Mutating a minibinder against a Caenorhabditis remanei F-box associated domain-containing protein

The target is an F-box associated domain-containing protein from Caenorhabditis remanei.

Target sequence: MDGIVISLGYSNLSDSDLNVFLKHWLAGGCPRLKYFKAGIHSVNILQVLAGLMHNAVYMENSRNYTSPFGYTLTLSDGYDIQRSDGVTATVNYQPPRTFVIAVWPETTHNFN

Starting minibinder: SKEYYEKKFKEAAKKLSPNEKKVIEEFLSQLKKNKNKSFVIDIQLPDDVSSAIIYKFIFLIDIFQ

Backbone model:
């Protein structure tokens, strides 16, 4: 699977910036993006997910995410959001600084 | 609309500092080189670069690929 991984070092992205980005992704934007990571000092995840909470599902159990390059990360305490085409992404903030969007492979449909 | 976002992109591009332009140009070069390949870009933002501008150019992923 081809994909783009973006890692920003230290970043001043706001909750609103992230919210706009997630809405763009949900609408079908950034189709090659698989992993986004940014260092952000303070994230209010409820503001990041503003207007999206009706489709956001809290991640009950940690899951192993495999990047396009084969390395594996354990994701926990995030929210899953899903496009109408069935593609799922996990949105996560790990204090004190790590914000992540991880896009799961198209074959990954259920995390119950 | 698509036209609205393209206009906003052009306006933002005019405001980029030389360092911001370098970051965006490298990102676009990597997209072109890796059209059908996975790649990683690790962006270290200089102190004078606003990440808010950079996130708008993440939208470029759609426009260029």
């Amino acid at each position: 699977m081809d994909g783009i991984v973006i890692s920003l070092g230290y970043s001043n992205l706001s909750d609103s910036d992230l919210n706009v980005f997630l809405k763009h992704w949900l609408a079908g934007g950034c189709p090659r993006l698989k992993y986004f990571k940014a260092g952000i000092h303070s994230v209010n995840i409820l503001q990041v997910l503003a207007g999206l909470m009706h489709n956001a599902v809290y991640m009950e159990n940690s899951r192993n995410y495999t990047s396009p390059f084969g390395y594996t990360l354990t994701l926990s305490d995030g929210y899953d959001i899903q496009r109408s085409d069935g593609v799922t992404a996990t949105v996560n903030y790990q204090p004190p600084r790590t914000f992540v969007i991880a896009v799961w492979p198209e074959t990954t449909h259920n995390f119950n | 609309s698509k036209e609205y976002y393209e206009k906003k992109f052009k306006e933002a591009a005019k405001k980029l500092s030389p360092n911001e332009k370098k970051v965006i140009e490298e990102f676009l070069s990597q997209l072109k080189k890796n059209k059908n390949k996975s790649f990683v870009i690790d962006i270290q933002l200089p102190d004078d670069v606003s990440s808010a501008i950079i996130y708008k150019f993440i939208f470029l992923i759609d426009i260029f690929q």

All structures and binding effects here are model predictions, and experiments might show something different.

1. The binder mutation I41V makes no appreciable difference to predicted binding. I41, in the binder's strand, forms backbone hydrogen bonds with target V5 and S7 and rests against target I6. Valine also suits a strand, but the variant cannot be placed reliably on the target, so its contacts are unknown. The starting design is kept.

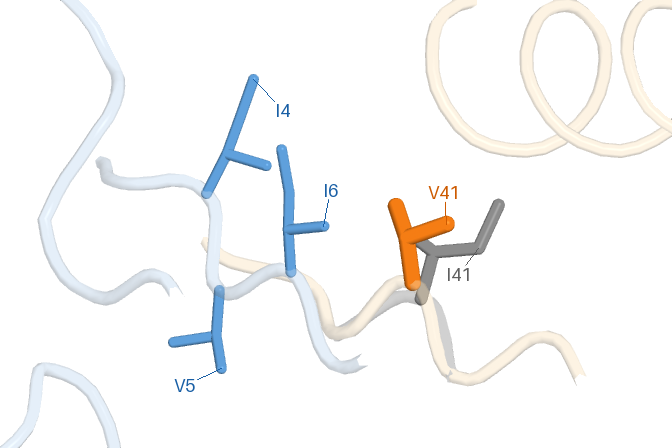
I41V near target I4, V5 and I6, with the old side chain gray, the new one orange and target residues blue. Throughout, dashed lines are the polar contacts of just the one model drawn; a bond that most other predictions lack is treated as absent in the text.

2. Together, F39V and Y55H greatly boost predicted affinity. In the strand, V39 keeps phenylalanine's backbone bonds to target G3 and V5 and its contact with I4. In helix 3, Y55 lay against target L13 and D17, whereas H55 touches D17 and V20 and hydrogen-bonds to D17. Binder S51 gains bonds to target S14 and D17, and binder I54 reaches target F36. This polar network may explain the gain, though neither mutation is tested alone. Both are carried forward.

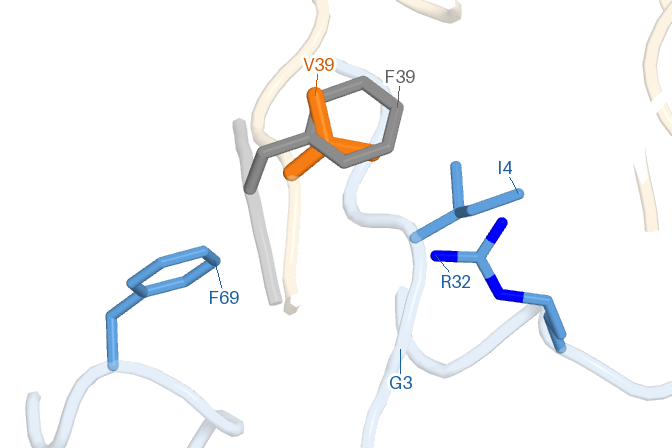
F39V near target G3, I4, R32 and F69.

3. With V49A, the modelled complex seems more loosely bound. Either residue in this binder loop only grazes target N12. Binder S51 loses its bond to the backbone of target S14, while binder I61 gains contact with target I6, so the contacts offer no clear explanation. V49 stays.

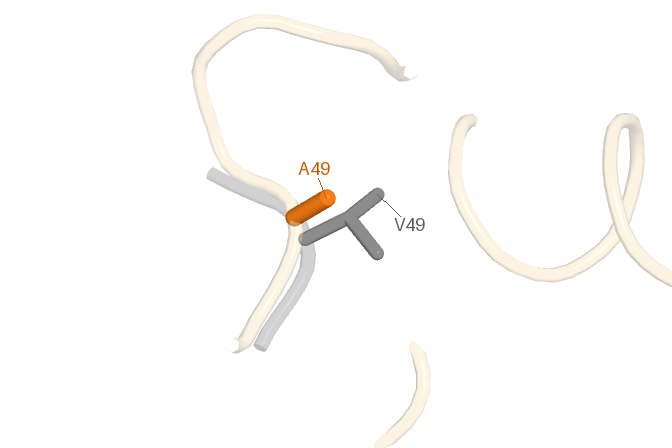
V49A, with no target residue close enough to be drawn.

4. The variant with V40S and I54V is predicted to bind far less avidly than the best design so far. Strand residue 40 keeps target F69 but loses V5. In helix 3, I54 meets target L13, F21 and F36, while the shorter valine touches L8 and L13 and misses both rings. Reduced hydrophobic burial at either site could be responsible, and both mutations are dropped.

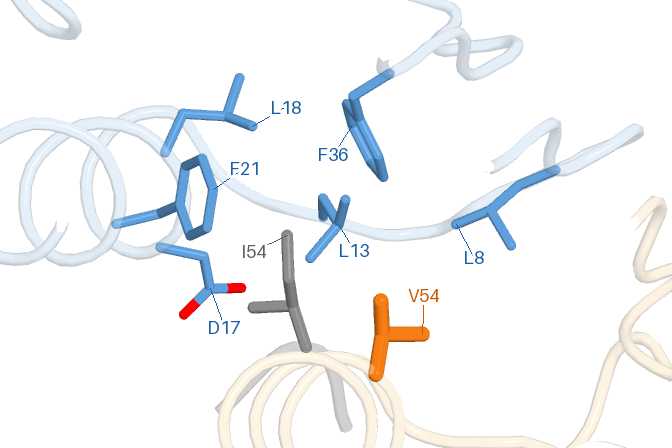
I54V among target L8, L13, F21 and F36.

5. Placed in the best design so far, I54Y and Q65W seem strongly unfavorable to predicted binding. They replace the isoleucine against target L13, F21 and F36 and the terminal glutamine that touches target P31 and R32 and bonds to the R32 backbone. No dependable arrangement of the complex emerges. Either bulky ring might crowd its site, and neither is kept.

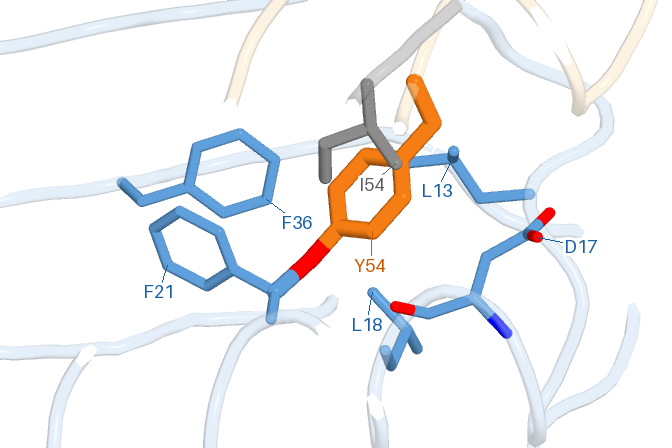
I54Y among target L13, F21 and F36.

6. For I58F with D62V, the computed result is a large loss of binding. In helix 3, I58 contacts target F21, H24 and C30, and D62 hydrogen-bonds to H24 and the C30 backbone. The variant's placement is uncertain, but valine cannot make those side-chain bonds, and phenylalanine may be too large. Both are discarded.

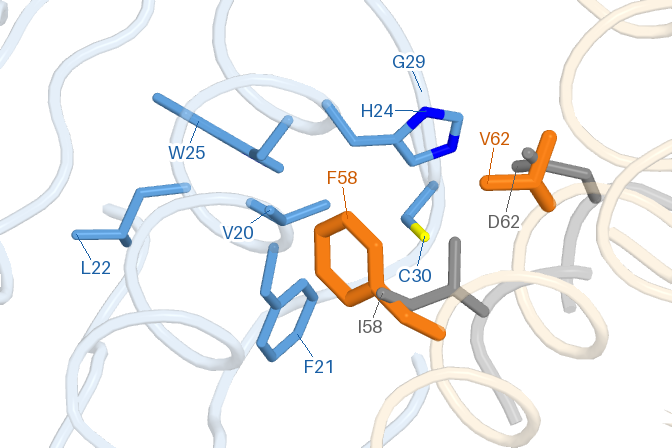
I58F and D62V laid onto the earlier design's pose, near target F21, H24 and C30.

7. The L45M mutation raises predicted affinity. Leucine in this binder loop touches target S11; methionine keeps that contact and adds target L8, which binder I43 now meets too. The longer, flexible side chain probably fits this surface more closely. M45 joins the best design so far.

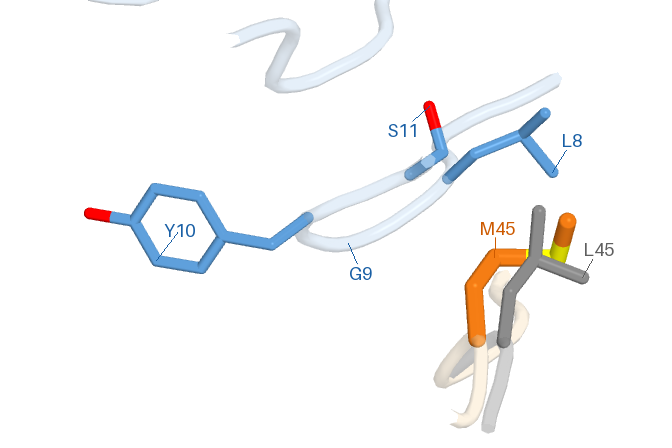
L45M beside target L8, G9, Y10 and S11.

8. With D62R, the modelled complex seems much more loosely bound. Aspartate's hydrogen bonds to target H24 and the C30 backbone vanish, and arginine merely brushes H24 and G29. Binder I43 also loses target L8. The site appears to need a short hydrogen-bond acceptor, which a long, positive side chain cannot replace. D62 stays.

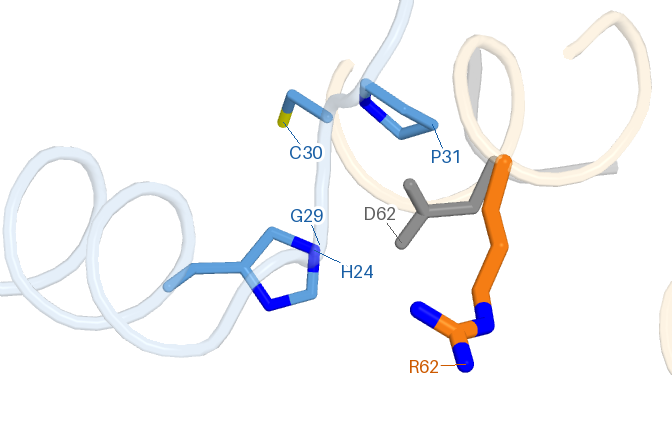
D62R near target H24, G29, C30 and P31.

9. The K37H variant is expected to bind less avidly than the best design so far. This loop position bonds to target R32 through its backbone both before and after, so the local contacts do not explain the decline. Binder S51 loses its bonds to target S14, which suggests an indirect effect. K37 is retained.

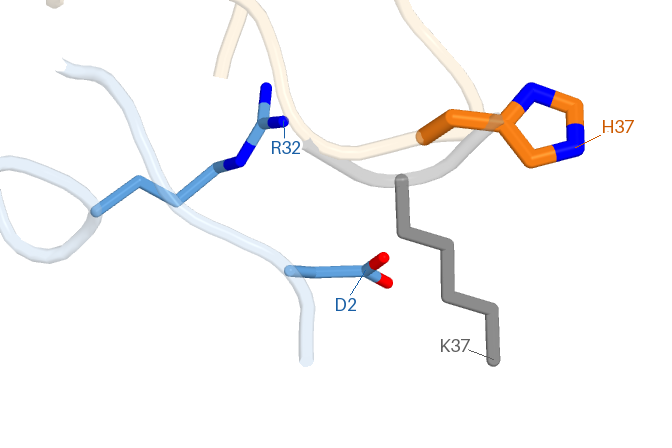
K37H near target D2 and R32.

10. It seems that H55F is highly unfavorable to predicted binding. Histidine hydrogen-bonds to target D17, which phenylalanine cannot do. The new ring lies instead against target L13, F21 and F36, the patch that binder I54 normally covers, and binder M45, V49 and S51 each lose an interaction. Histidine may therefore help hold helix 3 in position, and it is kept.

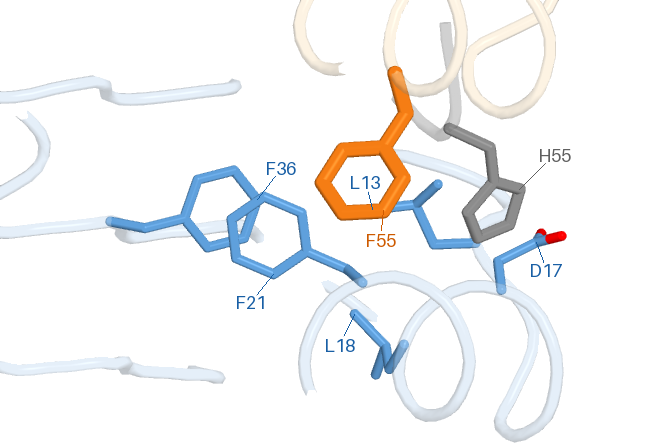
H55F, with the old binder laid onto the new pose, near target L13, D17, F21 and F36.

11. Combining V40T, D47G and I54Q brings a large loss in computed binding. Beforehand, V40 touches target V5 and F69, the loop backbone at D47 bonds to target N12, and I54 covers its hydrophobic patch. The new contacts cannot be assigned with confidence. Burying a polar glutamine is a plausible cost, although glycine could also loosen the loop. The variant is set aside.

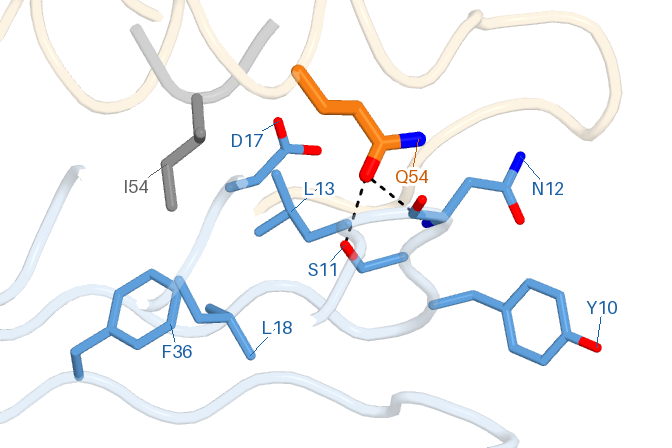
I54Q near target L13, D17, L18 and F36.

12. The mutations V49A, F57Y and D62H severely compromise predicted affinity. The V49 backbone bonds to target N12, F57 in helix 3 leans on target L8, and D62 links target H24 and C30. The variant has no trustworthy pose to compare. Earlier single mutations at 49 and 62 make both suspects, while the effect of tyrosine's added hydroxyl remains unknown. None is kept.

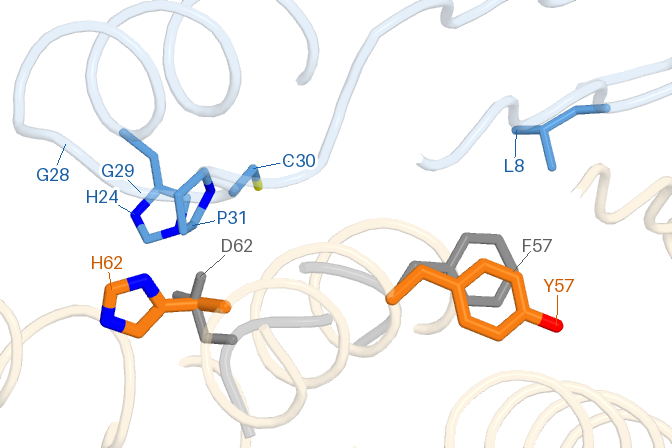
F57Y and D62H near target L8, H24 and C30.

13. With I58A, the modelled complex seems more tightly bound. Alanine keeps target F21 but gives up H24 and C30, while binder L31 and I61 both gain contact with target I4. A small residue that favors helices may let the binder settle more closely, outweighing the local losses. A58 is carried forward.

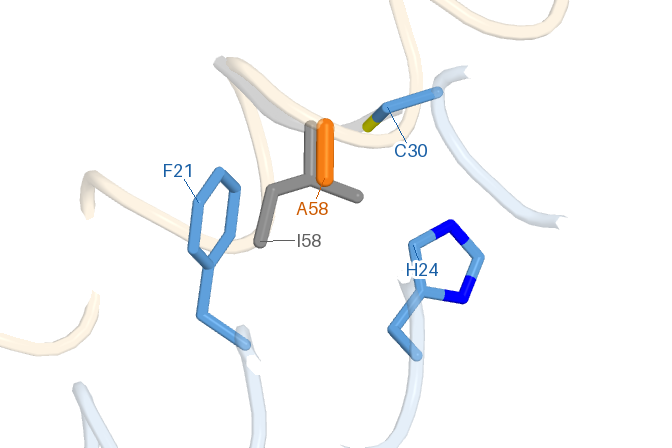
I58A beside target F21, H24 and C30.

14. The variant with S38L, I41D and D47T is predicted to bind far less avidly than the best design so far. S38, just before the strand, hydrogen-bonds to the backbone of target M1 and G3; I41 pairs with target V5 and S7; and the D47 backbone bonds to target N12. How the variant docks is unresolved. Leucine lacks serine's hydroxyl and aspartate is a poor strand former, so either could disturb the pairing. All three are dropped.

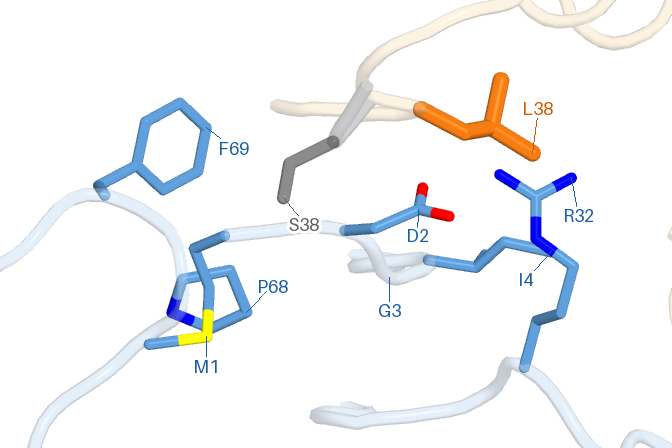
S38L near target M1, G3 and F69.

15. Added to the best design so far, K15G, V40T and A52S seem favorable to predicted binding. Loop residue 15 has no lasting target contact in either form. T40 keeps target F69 but loses V5, and S52 in helix 3 keeps alanine's backbone bond to target D17. A backbone bond to target N12 passes from binder D47 to V49. These small shifts neither explain the gain nor single out a mutation. All three are adopted.

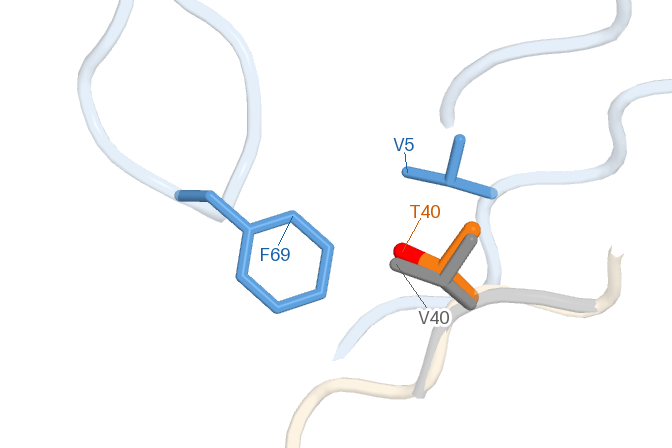
V40T beside target V5 and F69.

16. For A58Y, the predicted consequence is a loss of binding. Alanine touches only target F21, while tyrosine also reaches H24 and C30, as isoleucine did. Both larger residues fare worse than alanine, suggesting that bulk here costs more than the added contacts repay. A58 stays.

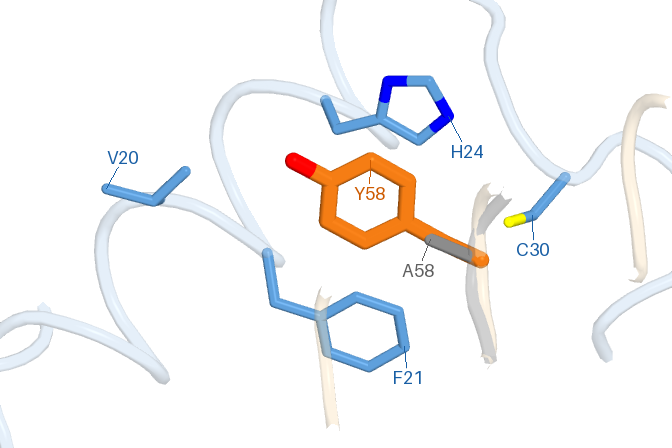
A58Y near target V20, F21, H24 and C30.

The best design overall is variant 15, which carries K15G, F39V, V40T, L45M, A52S, Y55H and I58A. Its interface is modelled with confidence, and it is predicted to bind far better than the starting design.

Final sequence: SKEYYEKKFKEAAKGLSPNEKKVIEEFLSQLKKNKNKSVTIDIQMPDDVSSSIIHKFAFLIDIFQ

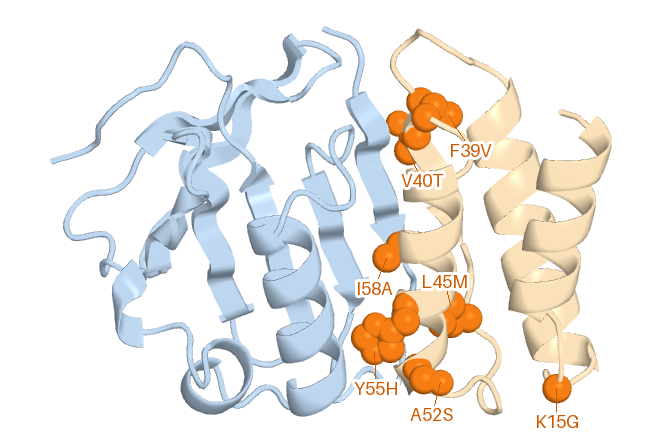
The final complex, with the target pale blue, the binder pale orange and side chains that differ from the start as orange spheres.

The predictions favor a binder that pairs a strand with the target's backbone from G3 to G9 and lays a helix alongside. Binder V39, I41 and I43 supply the pairing with hydrophobic, strand-forming residues, and a flexible methionine at 45 reaches target L8 and S11. On the helix, they favor isoleucine at 54 against target L13, F21 and F36, and a small residue at 58. Polar side chains appear to anchor that helix: binder S51 bonds to target S14 and D17, binder H55 to target D17, and binder D62 to target H24 and C30.

Single mutations argue against phenylalanine at 55, arginine at 62, bulk at 58, alanine at 49 and histidine at 37. Less certainly, because the evidence comes from combined mutations, the predictions also discourage smaller, aromatic or polar replacements for I54, a charge at 41, and removal of the S38 hydroxyl.